An aspartate on a helix of the ribonuclease VapC, from Pseudomonadota, sits where two kinds of surface meet: acidic side chains lie to one side of it, and a hydrophobic patch to the other. The binder modelled against this site is an antibody Fv. All structures and outcomes here come from computational prediction, not from experiment.

Target sequence: MPADIAFDSNMVLYLLSTEEAKAETAARLLSQKGVVSVQVLNEVSNVMRRKWQMDWEEIDDFLQALMPVCIIRPLTLSVHRLGLDLARRHHFSIYDAMIVAAAIDSGCRVLYSEDMQHGFTVESLQIINPFHA

Starting Fv: VH: QVELVQSGAEVKKPGESLKISCKGSGYIFDFYYIGWVRQAPGKGLEWMGIIFPGRGNTRYSPSFQGQVTISADKSISTAYLQWSSLKASDTAMYYCARTLLFSSGGKFDYWGQGTLVTVSS VL: DIALTQPASVSGSPGQSITISCTGTSSDFGPGSYVSWYQQHPGKAPKLMIYEYSKRASGVSNRFSGSKSGNTASLTISGLQAEDEADYYCSSSRISSRRIVFGGGTKLTVL

Modelled complex:
Amino acid sequence: MPADIAFDSNMVLYLLSTEEAKAETAARLLSQKGVVSVQVLNEVSNVMRRKWQMDWEEIDDFLQALMPVCIIRPLTLSVHRLGLDLARRHHFSIYDAMIVAAAIDSGCRVLYSEDMQHGFTVESLQIINPFHA
Amino acid sequence: QVELVQSGAEVKKPGESLKISCKGSGYIFDFYYIGWVRQAPGKGLEWMGIIFPGRGNTRYSPSFQGQVTISADKSISTAYLQWSSLKASDTAMYYCARTLLFSSGGKFDYWGQGTLVTVSS
Amino acid sequence: DIALTQPASVSGSPGQSITISCTGTSSDFGPGSYVSWYQQHPGKAPKLMIYEYSKRASGVSNRFSGSKSGNTASLTISGLQAEDEADYYCSSSRISSRRIVFGGGTKLTVL
């Protein structure tokens, strides 16, 4: 059956965090082989390039190591249409809306994210901040 | 806790082969580069090369290209440094260290304890 | 590869400030290149002190600071203490060559 959990970009980026507790939490959650949409890959790549000054070989190294650990989902037209609807109804940014839409389309019940509102429910998906106190 | 634990000291003769190890724990081994650094007795640090265990790709310092082999077994979170035929000049302390950002100055934030290799007749 | 140039030794008295220089070429200090500093006590592995010229590593005292001017990076240790006596190495990376180069090292003596 479909995976139960999905990950936002900041969860993937915490794998590489110097904040040891957050990195350990991200590693534990990601080991459950959850969904990572192509939108998340785009955002992670952008942060790595712009903020961390990683070159393209380093970015490719990380992404290639990540893919076997996760279930990678494409950003299809049907996901995009759902994402636009979610952005309109719930005031998500376009990029967040695509991540939420991909998680819903994949049949996930949980999306792990630090930046989206903890506890918010969209259809059958609940957004959870694993660092929420 | 992030930790890199290296294999024990070695005493070898010229011409012998050797493979030393560096085992990482407390982090996701596949996502960090492992670099190898040589320090000859009384001398400074020399970068030998680096591996990304998640893919197995390597890059060597020109001074060490063809002189050693760097490898990793990600299933046991271990990187290796290997010689096919040791020379007396290979006598040195060898460190492994990890970094996320190879291109940002080689931020090697955790180091192994070192493996002393002594090569003498 | 050409090593980064550091003075072989520096000395200071407790409480003083000292500075260790690390000089390279424009390739070592240009865009996409960064300098780190490591402390090594006798018989111990190096410890990262400063990265990206001036950022302190986790757990490193604010007595340690780093800076850059032209093709020279500097490590400054204020309020010098006996435990600061060690060897200090700078390193640089070049994005285009994906190589790391260490300086020759500086022995700090605290008198």
């Amino acid at each position: 059956m479909p995976a139960d959990i999905a990950f936002d970009s900041n969860m993937v980026l915490y794998l590489l965090s110097t904040e040891e507790a957050k990195a350990e939490t991200a590693a534990r959650l990601l080991s459950q082989k959850g969904v990572v949409s192509v939108q998340v890959l785009n955002e992670v790549s952008n942060v790595m390039r712009r903020k961390w000054q990683m070159d393209w070989e380093e970015i490719d190294d990380f992404l290639q190591a990540l893919m076997p650990v996760c279930i990678i989902r494409p950003l299809t037209l049907s996901v995009h249409r759902l994402g636009l609807d979610l952005a309109r109804r719930h005031h998500f940014s376009i990029y967040d809306a695509m991540i939420v839409a991909a998680a819903i389309d994949s049949g996930c019940r949980v999306l792990y994210s630090e930046d989206m509102q903890h506890g918010f429910t969209v259809e059958s998906l609940q957004i959870i901040n694993p660092f929420h106190a | 806790q992030v930790e890199l634990v290296q294999s024990g000291a070695e005493v070898k003769k010229p011409g012998e082969s050797l493979k030393i190890s560096c085992k990482g724990s407390g982090y996701i081994f596949d996502f960090y580069y492992i670099g190898w650094v040589r320090q000859a007795p009384g001398k400074g640090l020399e970068w030998m090369g680096i591996i990304f265990p998640g893919r197995g790709n390597t890059r060597y310092s020109p001074s060490f290209q063809g002189q050693v082999t760097i490898s990793a077994d990600k299933s046991i979170s271990t990187a290796y440094l290997q010689w096919s035929s040791l020379k007396a000049s290979d006598t040195a302390m060898y460190y492994c260290a990890r970094t996320l950002l190879f291109s940002s100055g080689g931020k090697f934030d955790y180091w192994g304890q070192g493996t002393l290799v002594t090569v003498s007749s | 590869d050409i090593a980064l140039t550091q003075p072989a030794s520096v000395s200071g008295s407790p409480g003083q400030s000292i500075t260790i220089s690390c000089t390279g070429t424009s390739s070592d200090f240009g865009p996409g290149s960064y300098v780190s500093w490591y402390q090594q006590h006798p018989g111990k592995a190096p410890k990262l002190m400063i990265y990206e010229y001036s950022k302190r590593a986790s757990g490193v005292s604010n007595r340690f600071s780093g800076s850059k001017s032209g093709n020279t990076a500097s490590l400054t240790i204020s309020g010098l203490q006996a435990e600061d006596e060690a060897d200090y190495y700078c390193s640089s990376s070049r994005i285009s060559s994906r190589r790391i180069v260490f300086g020759g090292g500086t022995k700090l003596t605290v008198l």

Numbering is sequential along each chain and follows no antibody scheme. Binder residues are marked heavy or light. At the start, target Asp61, the aspartate in question, accepts hydrogen bonds from heavy Tyr33 and heavy Asn57 and forms a salt bridge with heavy Arg55, while heavy Phe31 covers the neighboring hydrophobic patch. Each variant is built on and compared with the reference, the best design so far, which is initially the starting Fv.

Heavy Leu100Asn, in CDR-H3, is strongly disfavored by the calculation. The leucine rests against target Leu16 and Trp52, whereas with asparagine the antibody cannot be placed reliably on the target. The two side chains are similar in size, so a likely cause is that a polar amide is a poor partner for these nonpolar groups.

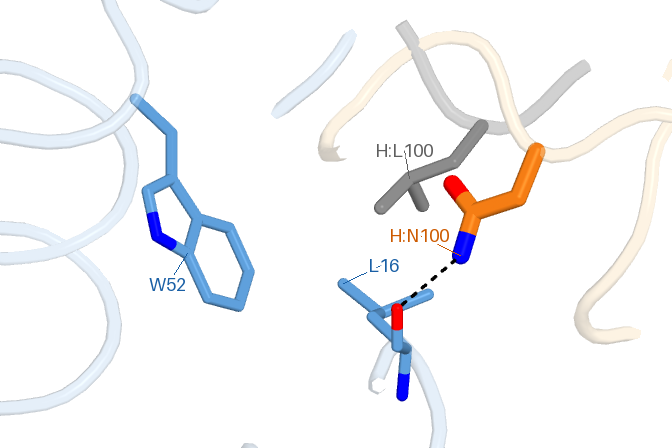
Heavy Leu100Asn, with the old side chain in gray, the new one in orange, and target Leu16 and Trp52 in blue. In every panel, a dashed line is a polar contact in that particular model; the text follows the consensus of the predictions, so the two can differ.

Heavy Phe102Tyr, in the same loop, leaves predicted binding about the same. The phenylalanine lies against target Glu58 and hydrogen-bonds to it through the backbone; the tyrosine only grazes it. Elsewhere, heavy Tyr110 takes over from heavy Gln1 as the hydrogen-bond partner of target Glu20, and heavy Ile28 and Tyr33 lose some packing. These rearrangements bring no net advantage, and the reference stands.

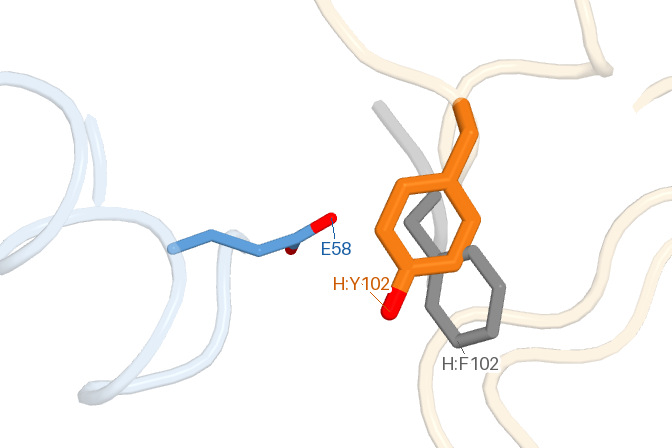
Heavy Phe102Tyr beside target Glu58.

Heavy Gly54Tyr, in CDR-H2, is predicted to diminish binding sharply. The glycine just brushes target Ala65, and the variant yields no trustworthy complex. There may be no room for a ring so near the helix, or the loop may need a backbone shape that glycine adopts easily.

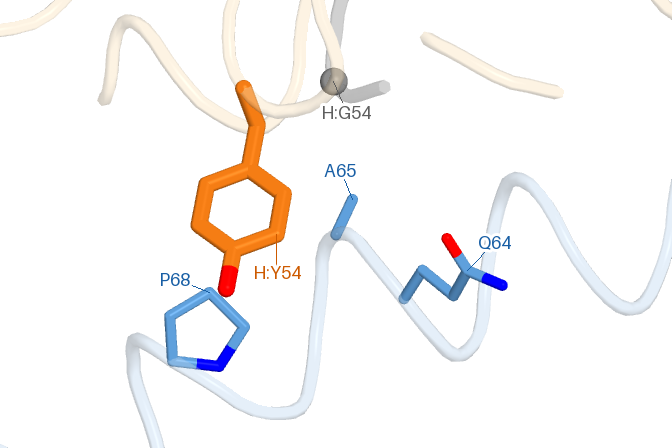
Heavy Gly54Tyr with target Gln64, Ala65 and Pro68.

Heavy Ser104Arg and Lys107Ile in CDR-H3, together with light Arg98Lys in CDR-L3, are favored by the calculation. Light Arg98 forms salt bridges with target Asp55 and Glu57, and the shorter lysine keeps only the bridge to Asp55. Heavy position 104 stays at the fringe of target Trp52, while heavy position 107 has no lasting contact in either form. Heavy Gln1 also loses its bond to target Glu20, and heavy Ile28 its contact with target Leu15. The contacts do not explain the gain, and no single replacement can take the credit. All three enter the new reference.

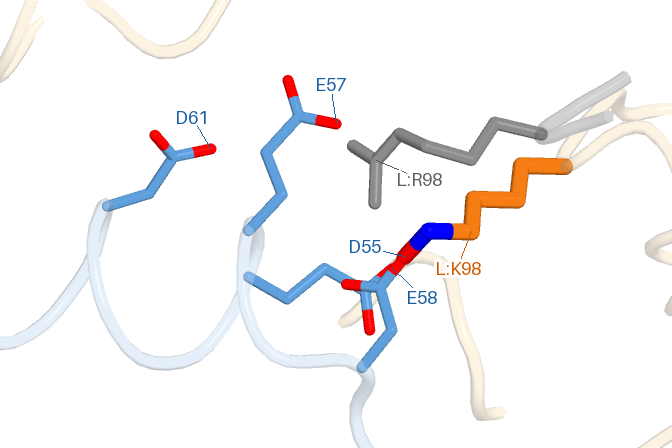
Light Arg98Lys with target Asp55, Glu57, Glu58 and Asp61.

The combination of heavy Leu100Thr, heavy Phe102Ala and light Lys98Leu is disfavored by the calculation. The threonine scarcely reaches target Leu16, the alanine contacts that leucine instead of target Glu58, and the uncharged light Leu98 cannot keep the salt bridge to target Asp55. The antibody shifts, making new CDR-H3 contacts with target Gln53, Met54 and Phe62 but losing hydrogen bonds to target Asp61 and Glu58. Poorer packing and lost polar pairing may both contribute, and the variant is dropped.

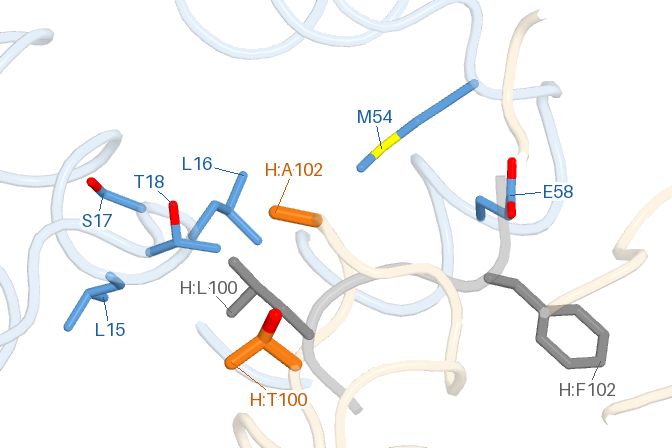
Heavy Leu100Thr and Phe102Ala with target Leu15 through Thr18, Met54 and Glu58.

Heavy Phe52Arg and Arg55Tyr in CDR-H2, with heavy Ser103Val in CDR-H3, are predicted to diminish binding greatly. In the reference, the phenylalanine lies across target Asp61, Phe62 and Ala65, the arginine pairs with target Asp60 and Asp61, and the serine hydrogen-bonds to target Glu58. No dependable binding geometry emerges for the variant. Each replacement removes a plausibly useful feature from its position, whether ring, charge or hydroxyl, but their effects cannot be separated.

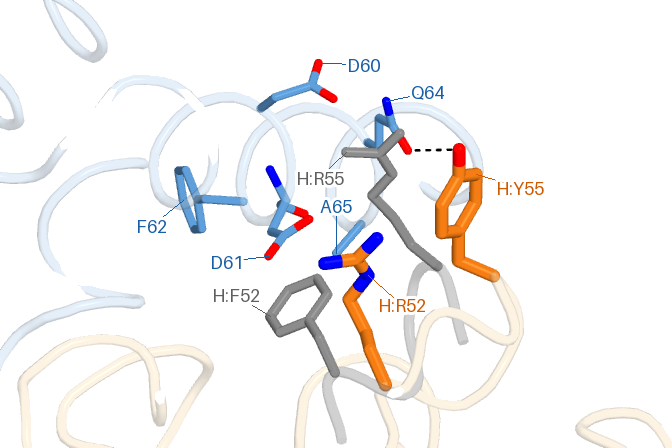
Heavy Phe52Arg and Arg55Tyr with target Asp60, Asp61, Phe62, Gln64 and Ala65.

Heavy Tyr33Ile, Phe52Tyr and Ser103Asn, one in each heavy CDR, are together disfavored by the calculation. Isoleucine has no hydroxyl to offer target Asp61, the new tyrosine makes only glancing contact with that aspartate, and the asparagine gives up the serine's hydrogen bonds to target Glu58. The Fv settles differently, with heavy Phe31 leaving target Phe62 and Ala65 for target Ala27. This suggests that the original residues collectively help align the antibody on the acidic helix, and they are retained.

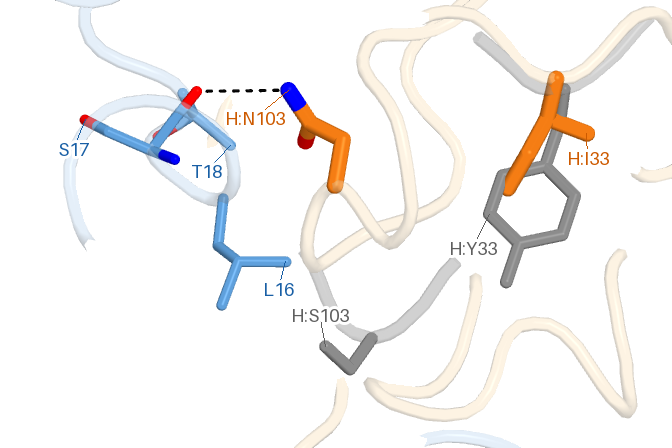
Heavy Ser103Asn and Tyr33Ile with target Leu16, Ser17 and Thr18, the reference superimposed on the variant's pose.

Heavy Phe31Leu, in CDR-H1, is predicted to boost binding. Leucine keeps the contacts with target Phe62, Ala65 and Leu66 while releasing target Leu15. Nearby, heavy Ile28 moves from target Ala27 to Val69, and heavy Phe52 loses touch with target Phe62. A smaller, branched side chain may fit this hydrophobic patch more comfortably than a flat ring does. This variant becomes the reference.

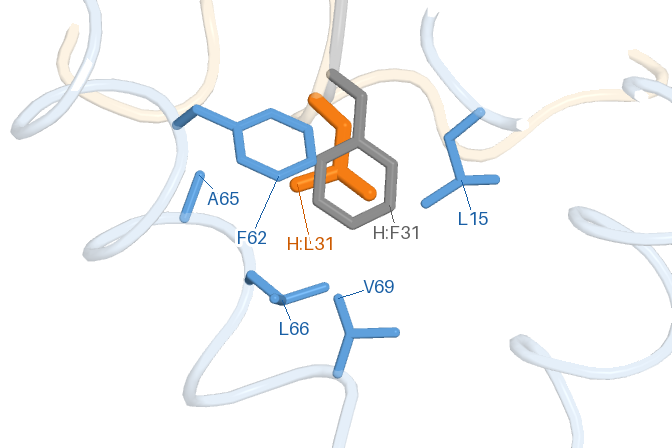
Heavy Phe31Leu among target Leu15, Phe62, Ala65, Leu66 and Val69.

With heavy Asn57Glu, in CDR-H2, predicted binding diminishes. The asparagine donates a hydrogen bond to target Asp61. Glutamate cannot do so, and it brings a negative charge close to target Glu57 and Asp61. The bond from heavy Tyr33 to target Asp61 disappears too, so charge repulsion probably disturbs the surrounding network. The asparagine stays.

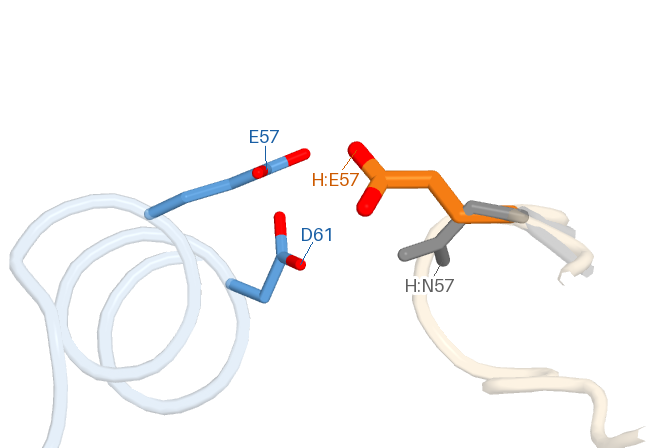
Heavy Asn57Glu next to target Glu57 and Asp61.

Heavy Leu31Val in CDR-H1, combined with heavy Leu100Ala and Tyr110Phe in CDR-H3, is disfavored by the calculation. Valine still meets target Phe62 and Ala65 but falls short of Leu66. Alanine retains target Leu16 but loses Thr18, and phenylalanine lies against target Glu20 without the tyrosine's hydrogen bond. Each replacement trims a side chain and loses an interaction, which a renewed contact between heavy Ile28 and target Leu15 apparently cannot offset. None is kept.

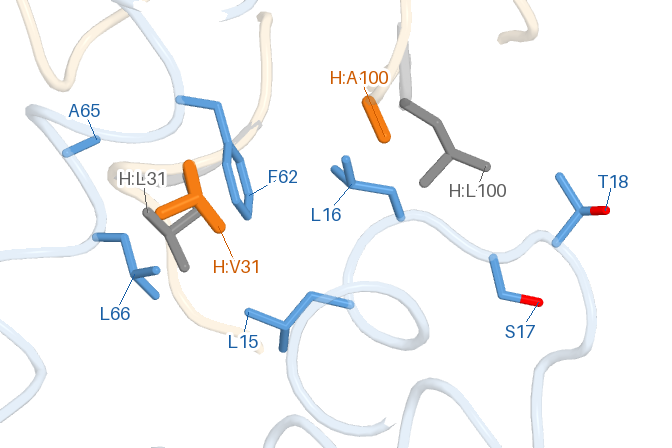
Heavy Leu31Val and Leu100Ala with target Leu15 through Thr18, Phe62, Ala65 and Leu66.

Heavy Thr99Ile, at the base of CDR-H3, is a replacement the calculation favors. Neither side chain contacts the target persistently, so direct interactions offer no explanation. Isoleucine keeps the branching of threonine while exchanging its hydroxyl for hydrocarbon, and it might support the loop from within the antibody. The replacement is carried into the reference.

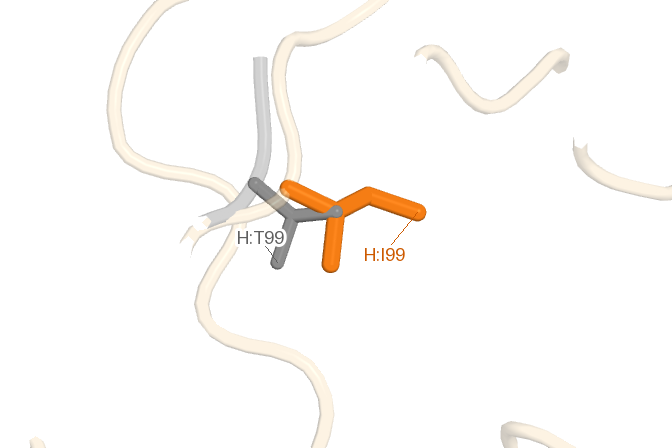
Heavy Thr99Ile, with no target residue near enough to be drawn.

Heavy Ser103Thr makes little difference to predicted binding. Threonine preserves the backbone and side-chain hydrogen bonds to target Glu58, while packing moves from target Met54 to that glutamate. The shared hydroxyl probably explains why either residue serves. The reference keeps its serine.

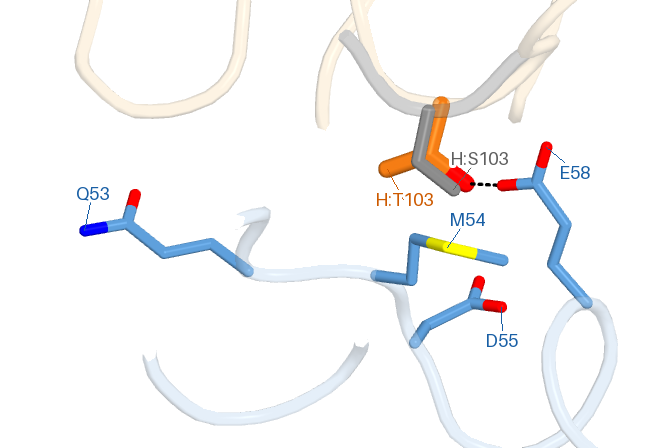
Heavy Ser103Thr with target Gln53, Met54, Asp55 and Glu58.

Heavy Phe102Ser, with light Ser33Asn in CDR-L1 and light Arg94Asp in CDR-L3, is neither favored nor disfavored. Heavy position 102 trades its backbone hydrogen bond to target Glu58 for contact with target Leu16 and Trp52. Heavy Leu101 lets go of target Leu16, and heavy Arg104 gains target Gln53. Neither light position engages the target steadily, before or after. CDR-H3 seems to redistribute its contacts at little cost, and the reference is unchanged.

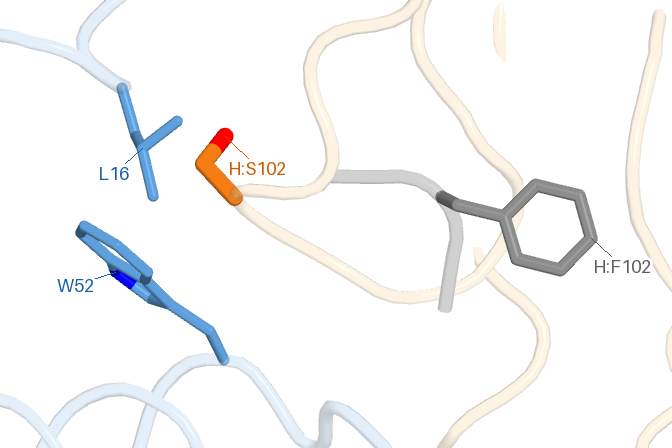
Heavy Phe102Ser with target Leu16 and Trp52, the reference superimposed on the variant's pose.

Heavy Leu100Trp is predicted to diminish binding by a large margin. The leucine fits against target Leu16, Ser17 and Thr18. Tryptophan still touches target Leu16 and Thr18 and adds a hydrogen bond to the backbone of the former. However, heavy Tyr32 loses its packing against target Leu15, heavy Leu101 its contact with target Leu16, and heavy Arg55 its hydrogen bond to target Gln64. The bulky indole probably makes its own contacts at the expense of others, and it is not adopted.

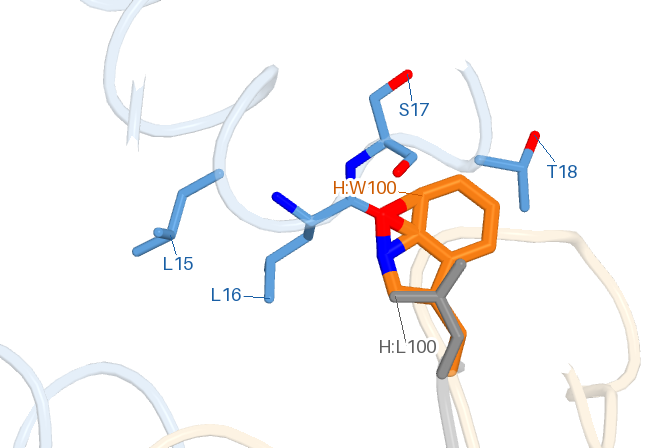
Heavy Leu100Trp beside target Leu15, Leu16, Ser17 and Thr18.

The best design overall is therefore the reference carrying heavy Phe31Leu, Thr99Ile, Ser104Arg and Lys107Ile with light Arg98Lys. The calculation strongly favors it over the starting Fv, and its interface is predicted with confidence.

Final Fv: VH: QVELVQSGAEVKKPGESLKISCKGSGYIFDLYYIGWVRQAPGKGLEWMGIIFPGRGNTRYSPSFQGQVTISADKSISTAYLQWSSLKASDTAMYYCARILLFSRGGIFDYWGQGTLVTVSS VL: DIALTQPASVSGSPGQSITISCTGTSSDFGPGSYVSWYQQHPGKAPKLMIYEYSKRASGVSNRFSGSKSGNTASLTISGLQAEDEADYYCSSSRISSKRIVFGGGTKLTVL

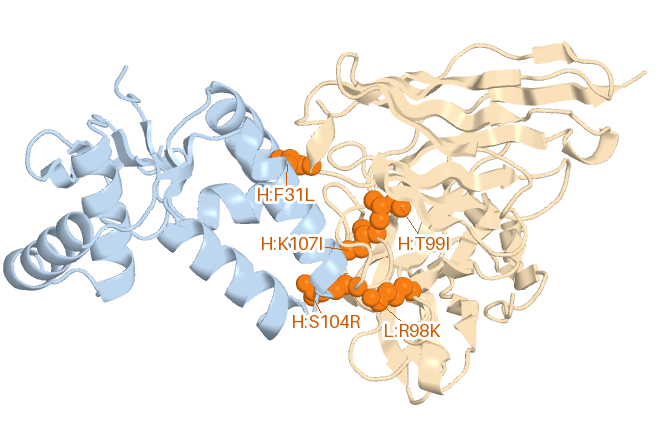
The whole final complex, with the target in pale blue, the Fv in pale orange and the side chains that differ from the start as orange spheres.

The predictions favor a binder that meets the target's acidic helix with hydrogen-bond donors and positive charge. Heavy Tyr33, Asn57 and Arg55 surround target Asp61, with the ring of heavy Phe52 alongside. A small hydroxyl residue at heavy position 103 serves target Glu58, while heavy Arg59 and light Lys98 pair with target Glu57 and Asp55, respectively.

On the nonpolar side, they favor aliphatic side chains of medium size: leucine at heavy position 31 against target Phe62, Ala65 and Leu66, and leucine at heavy position 100 against target Leu16 through Thr18. Isoleucine is preferred to threonine at heavy position 99 despite having no lasting target contact, and heavy position 102 appears fairly tolerant. The predictions argue against a polar amide or a bulky ring at heavy position 100, a large side chain in place of heavy Gly54, and a negative charge facing target Glu57 and Asp61.